Tuning a minibinder against an E. coli ProQ/FINO family protein

The starting design is a 79-residue minibinder that rests two helices against a ProQ/FINO family protein from Escherichia coli.

Target sequence: MTPTEKEQNKKETRALLEGFWPAAFNFDNPQPLKIGITEELVADAKKRGLLFPYEVIKAAVALYTSRKKYYRALSNGRERIDLEGKPTGKPKENERIWAKILLRKKIKQEKREARERAIIQEQDD

Starting binder: NNLSPEELIDELWRKLSENLKEKFKSKPNGEEVAKLYARYVGKTVAEVKGAGGDKKKAKKIAERLYKKYAKELLEKLKQ

Structure prediction before any mutation:
Amino acid sequence: MTPTEKEQNKKETRALLEGFWPAAFNFDNPQPLKIGITEELVADAKKRGLLFPYEVIKAAVALYTSRKKYYRALSNGRERIDLEGKPTGKPKENERIWAKILLRKKIKQEKREARERAIIQEQDD
Amino acid sequence: NNLSPEELIDELWRKLSENLKEKFKSKPNGEEVAKLYARYVGKTVAEVKGAGGDKKKAKKIAERLYKKYAKELLEKLKQ
């Protein structure tokens, strides 16, 4: 997937999640999600008559929960919310520790990618 | 009518899925087309958000994209 296709996919995923479940999804200020929310989203889409395949919803949630802002919210112990935005408990300590590790990995990955782009641009000059 | 742009999108795309659900299940490419359905809904919502709160403009965008994407989905089901 090209960088342009990735950015368009993120824009579309944001629109889908925030459009149909605005109480649960806020890409700019995410809150941790209830464990098992993907299955609840699938059930809700079916109840509303929307043909959203499980793989599409699963991939959309994975994109949302793999972002630095989400890892930061999870590591900070913000309350988990269900698809209606209702609190469903705080993340466990091991989940917060894991989120801190993933956040650090994501930051390092992004720094490497930025350095690689800069090197490529200098070679093309 | 009194539907919000979001309610209009929900209604249009729900009606499409009701009309096509048997074809999605019976066609060998039905799973692929269902994924495209969800992608087109996401694209429609993204464009409607770009209308900046102008409900009349947003509804026109939603209807235009629905007509375009519904046609493309039906063509894919023929393959």
């Amino acid at each position: 997937m090209t960088p342009t296709e990735k950015e368009q996919n993120k824009k579309e995923t944001r629109a889908l999640l925030e459009g149909f479940w605005p109480a649960a999804f806020n890409f700019d200020n995410p809150q941790p999600l209830k464990i098992g929310i993907t299955e609840e989203l699938v059930a809700d889409a079916k109840k509303r008559g929307l043909l959203f395949p499980y793989e599409v919803i699963k991939a959309a949630v994975a994109l949302y929960t793999s972002r630095k802002k989400y890892y930061r919210a999870l590591s900070n112990g913000r309350e988990r919310i269900d698809l209606e935005g209702k609190p469903t408990g705080k993340p466990k300590e091991n989940e917060r520790i894991w989120a801190k590790i993933l956040l650090r990995k994501k930051i390092k990955q992004e720094k490497r990618e930025a350095r690689e782009r800069a090197i490529i641009q200098e070679q093309d000059d | 009518n009194n539907l919000s742009p979001e309610e209009l999108i929900d209604e249009l795309w729900r009606k499409l899925s009701e009309n096509l659900k048997e074809k999605f299940k019976s066609k060998p490419n039905g799973e692929e087309v269902a994924k495209l359905y969800a992608r087109y809904v996401g694209k429609t919502v993204a464009e409607v958000k770009g209308a900046g709160g102008d409900k009349k403009k947003a509804k026109k965008i939603a209807e235009r994209l629905y007509k375009k994407y519904a046609k493309e989905l039906l063509e894919k089901l023929k393959q």

All structures and binding outcomes here are computer predictions rather than measurements.

The binder's first helix runs beside a target loop, with D10 forming a salt bridge to the target's R48 and S17 hydrogen bonding to the backbone of the target's G49. On the second helix, Y37, A38, V41 and V45 cover a nonpolar patch that includes the target's A15, F20, L51, F52 and V56. Each step below mutates the best design so far, called the reference, and is compared with it.

1. What does A38M do to a binder alanine that sits against the target's F52 and V56? The modelled interaction gets weaker. No reliable placement of the binder emerges, perhaps because methionine needs more room than this spot offers.

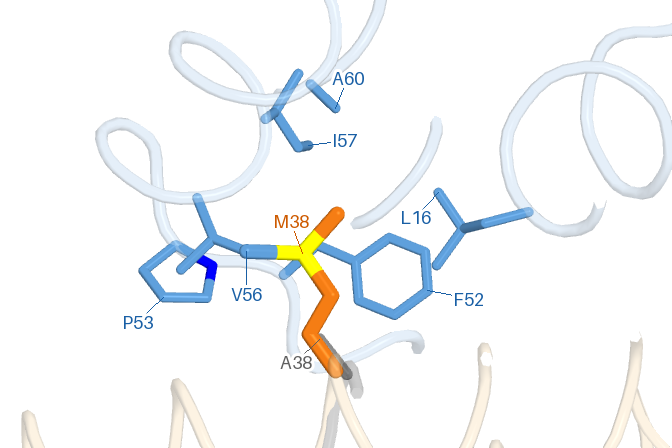
A38M, with the old side chain in gray, the new one in orange and target residues including F52, P53 and V56 in blue. Throughout, dashed lines are the polar contacts of just the one model drawn; only those that persist from model to model count as bonds in the text.

2. The binder's G42 only grazes the target's E12, A15 and L16, so how does G42N fare? It is disfavored by the calculation, and the arrangement of the complex is uncertain. Having no side chain may be what lets glycine bring the two helices close.

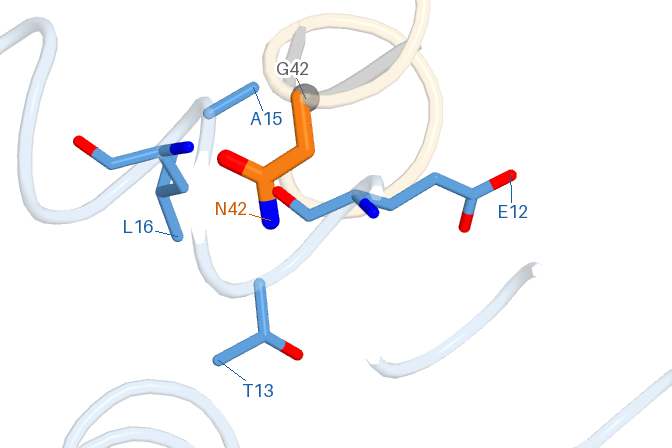
G42N laid onto the reference pose, near the target's E12, A15 and L16.

3. What happens when V45N puts a polar amide where the binder's valine meets the target's A15? The variant is predicted to bind more weakly. Its contacts are unresolved, but covering an amide without a hydrogen-bond partner is usually costly.

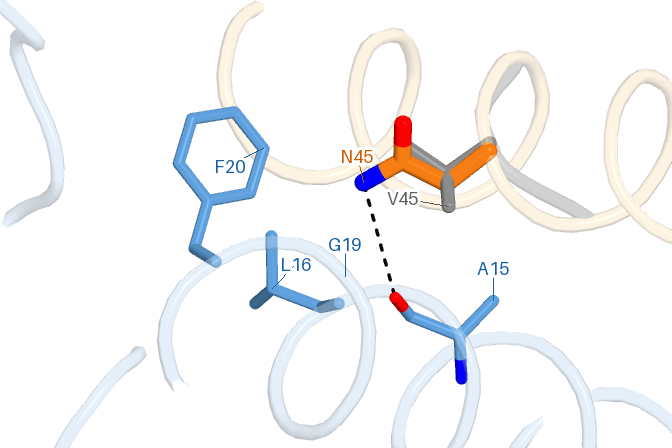
V45N beside the target's A15, L16, G19 and F20.

4. How do D10E, K35D and K43E act together? In the reference, D10 meets the target's F20 and R48, K35 its V56, and K43 its E12. The calculation disfavors the trio and finds no dependable pose. Turning lysines into acids could repel nearby target glutamates, though no single mutation can be blamed.

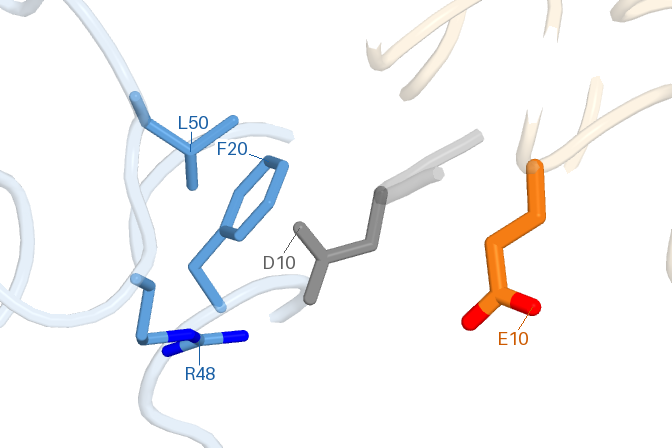
D10E overlaid on the reference pose, with the target's F20, R48 and L50.

5. Does I9V matter, given that the binder's I9 merely brushes the target's F20? It does: predicted binding weakens, and the binder's placement becomes unclear. So marginal a contact does not readily explain the result.

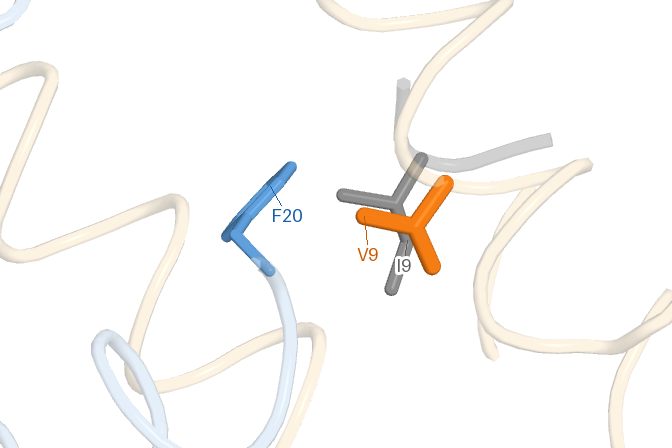
I9V next to the target's F20.

6. What comes of Y37I, which replaces a binder ring lying against the target's L51 and F52? The modelled interaction weakens, leaving the starting design as the reference. There is no trustworthy pose, but a short, branched side chain probably cannot cover the loop as tyrosine does.

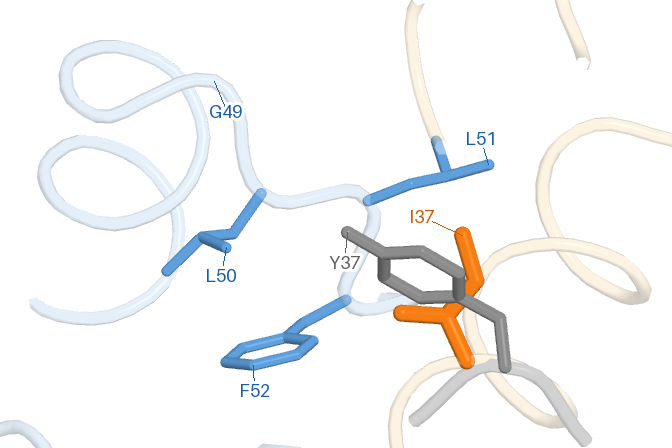
Y37I laid onto the reference pose, by the target's G49, L50, L51 and F52.

7. What is the combined effect of E6N, F24I and K27S? The binder's F24 touches the target's L51, while its E6 and K27 have no consistent target partner. This variant is predicted to bind much more tightly and becomes the reference. I24 still meets L51, and N6 and S27 remain without steady contacts. Elsewhere, the binder's V41 reaches the target's L16 and its K43 forms a salt bridge with the target's E12, while its R14 leaves the target's R48. The helices may settle differently, but the credit cannot be divided among the mutations.

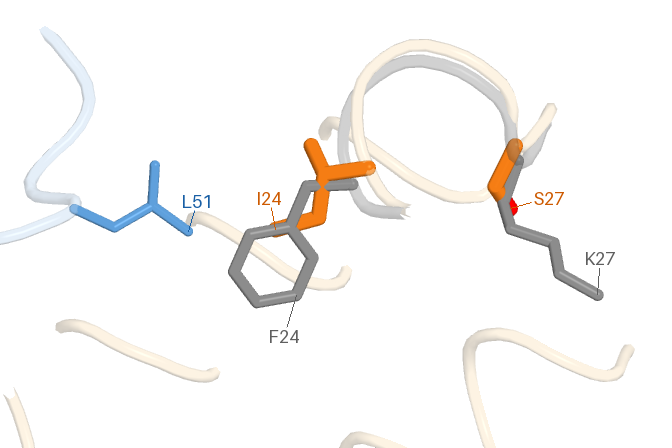
F24I and K27S with the target's L51.

8. How does the nonpolar face respond to Y37I, A38Y and V41F? All three original residues touch the target's F52, with Y37 also on its L51, A38 on its V56, and V41 on its L16 and F20. The set is strongly disfavored by the calculation and yields no clear binding mode. Y37I has already fared poorly alone, and a ring at position 38 may add crowding.

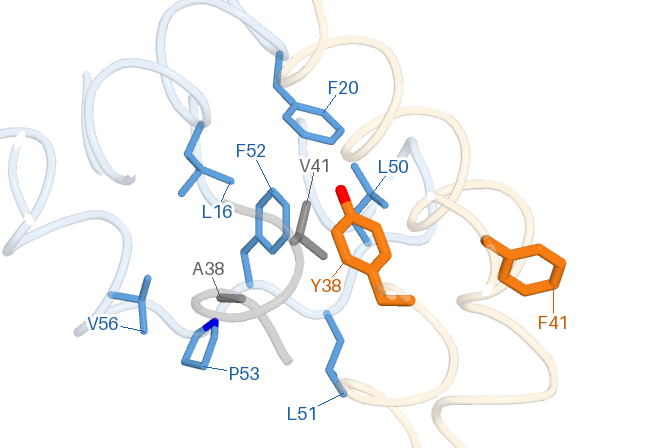
A38Y and V41F superimposed on the reference pose, among target residues including L16, F20, F52 and V56.

9. What about V41Y alone, where the binder's valine contacts the target's L16, F20 and F52? The modelled interaction gets stronger, and the mutation is carried forward. Y41 keeps those partners, plausibly filling the space between them more fully. The binder's D10 picks up the target's F20, and the target's L51 trades contact with the binder's I24 and A34 for its S17 and K21.

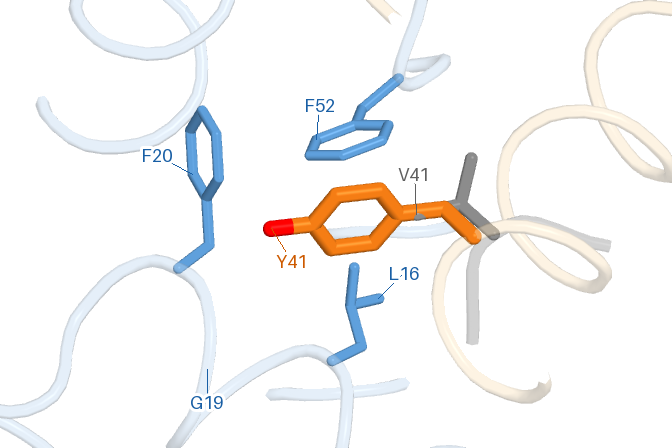
V41Y amid the target's L16, G19, F20 and F52.

10. Where do R14S, Y37M and G42I lead? The binder's R14 rests on the target's G49, Y37 spans the target's L50, L51 and F52, and G42 skims the target's E12, A15 and L16. Predicted binding is far weaker, with no settled pose. Losing the ring at 37 and adding bulk at 42 echo steps 6 and 2, although their effects are not separated here.

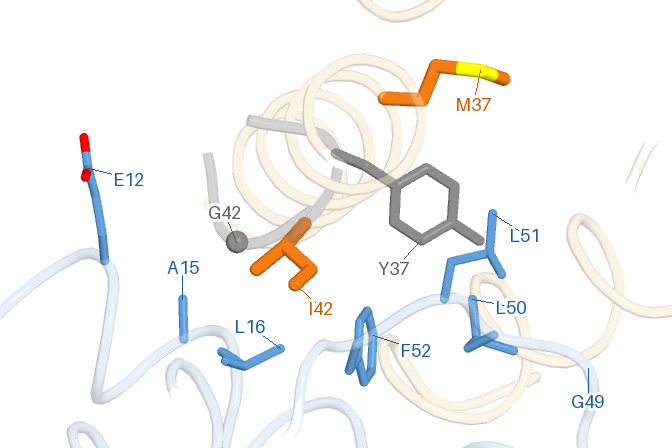
Y37M and G42I laid onto the reference pose, with target residues including A15, L16, L51 and F52.

11. How does A38M behave in the current reference, where the binder's alanine still faces the target's F52 and V56? The calculation disfavors it heavily and again cannot place the binder with confidence. A loss in both backgrounds supports the idea that space here is tight.

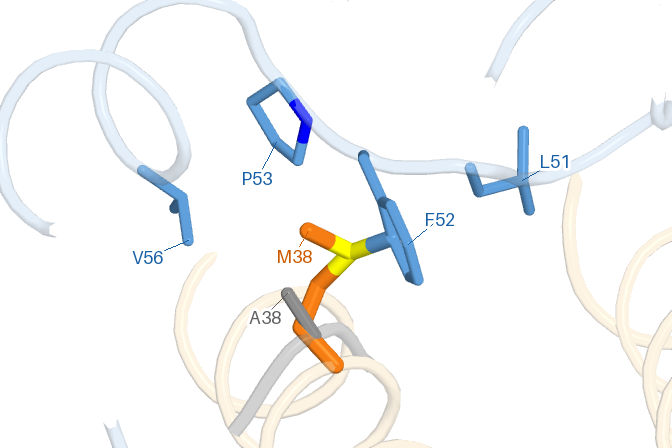
A38M near the target's L51, F52, P53 and V56.

12. What follows from Y37A, R39M and K49H? The binder's Y37 covers the target's L50, L51 and F52, while R39 and K49 form salt bridges with the target's E12 and E18, respectively. The modelled interaction becomes much weaker, and its geometry is uncertain. Giving up loop coverage and charge pairing together is a likely cause.

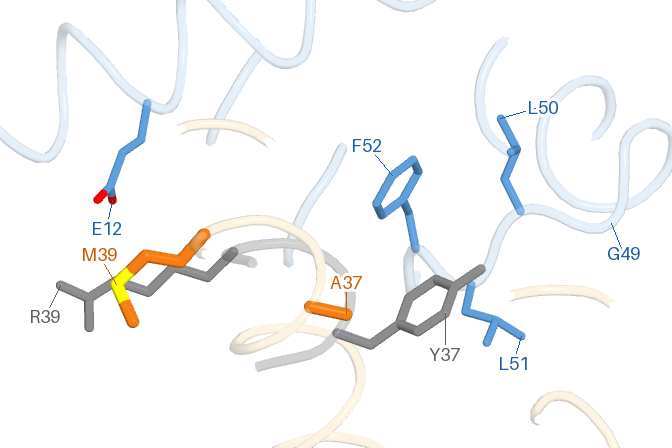
Y37A and R39M with the target's E12 and its loop from G49 to F52.

13. How does the binder take Y41W, G42I and K49H? Its Y41 sits against the target's L16, F20 and F52, its G42 lightly touches the target helix around A15, and its K49 pairs with the target's E18. It is predicted to bind far more weakly, without a well-defined pose. Enlarging two neighbors may hold the helices apart, and histidine, mostly neutral, is a poor salt-bridge partner.

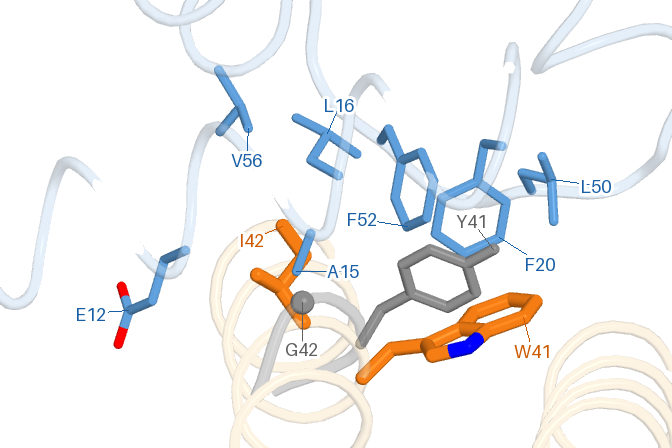
Y41W and G42I facing target residues including A15, L16, F20 and F52.

14. What if Y41F removes only the hydroxyl from the binder ring that meets the target's L16, F20 and F52? The change is sharply disfavored by the calculation. F41 retains those partners, while the binder's D10 loses the target's F20 and its A34 gains the target's P53. The hydroxyl appears to matter, but the contacts do not show why.

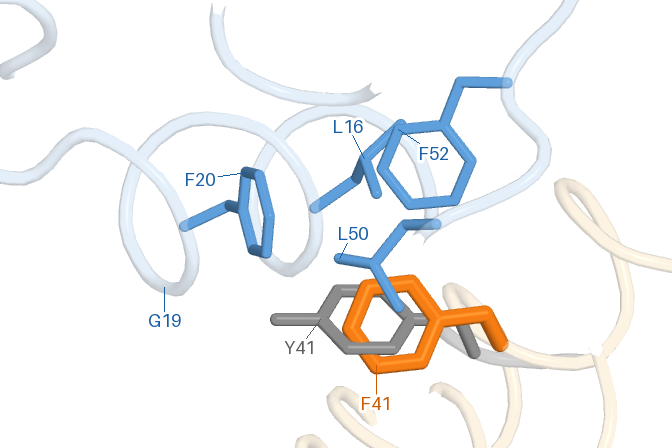
Y41F beside the target's L16, G19, F20, L50 and F52.

15. What does D10E do by itself, lengthening a binder acid that touches the target's F20 and pairs with its R48? It is favored by the calculation and joins the reference. E10 keeps both interactions, the binder's R14 gains a hydrogen bond to the R48 backbone, and its A34 meets the target's P53. The extra reach may let the first helix sit more comfortably. This hints that the lysine mutations drove the loss in step 4, though the background differs.

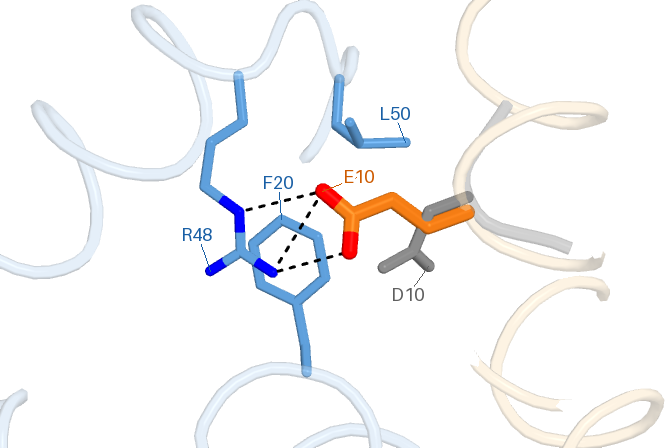
D10E with the target's F20, R48 and L50.

16. How does K35L play out, putting leucine where the binder's lysine leans on the target's V56? The modelled interaction gets much weaker. L35 touches the target's E12 instead, and the hydrogen bond and P53 contact gained in step 15 disappear. The binder's E31 also moves away from the like-charged target E55, but any relief seems too small to offset what looks like a shifted pose.

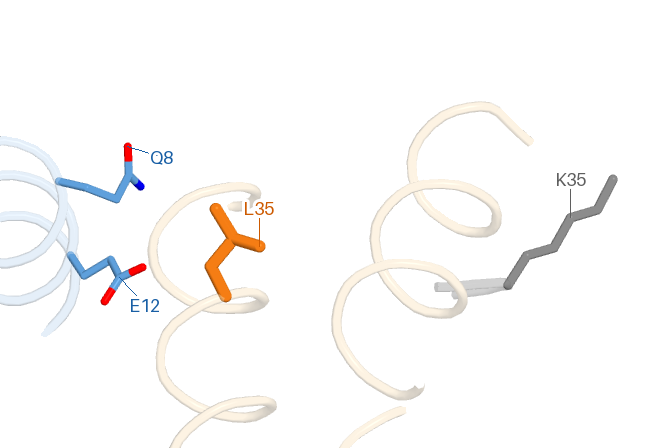
K35L near the target's Q8 and E12, with the old binder laid onto the new pose.

The best design overall comes from step 15. It carries E6N, D10E, F24I, K27S and V41Y, has a confidently modelled interface, and is predicted to bind far more tightly than the start.

Final binder: NNLSPNELIEELWRKLSENLKEKIKSSPNGEEVAKLYARYYGKTVAEVKGAGGDKKKAKKIAERLYKKYAKELLEKLKQ

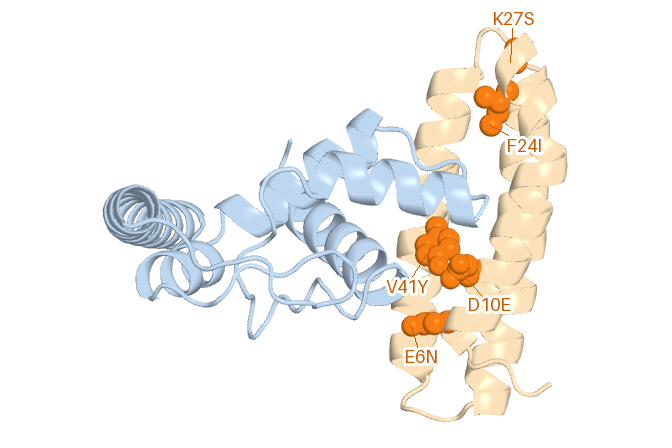
The final complex, with the target in pale blue, the binder in pale orange and side chains that differ from the start as orange spheres.

For this target, the predictions favor a closely fitted nonpolar face on the binder's second helix. Tyrosine at 41 lies against the target's L16, F20, L50 and F52, outperforming both valine and phenylalanine, and tyrosine at 37 covers the target's L50 to F52. Around these rings, the binder does best with small residues: alanine at 38, glycine at 42 and valine at 45.

At the rim, the favored binder pairs E10 with the target's R48, keeps K35 against the target's V56, and hydrogen bonds to the target backbone through its own R14 and S17. Its R39 and K49 complement the target's E12 and E18, though neither is tested alone, and its N6, I24 and S27 are supported only as a group. The calculations argue against adding bulk at binder positions 38 or 42, removing the ring at 37, or using asparagine at 45, valine at 9 or leucine at 35.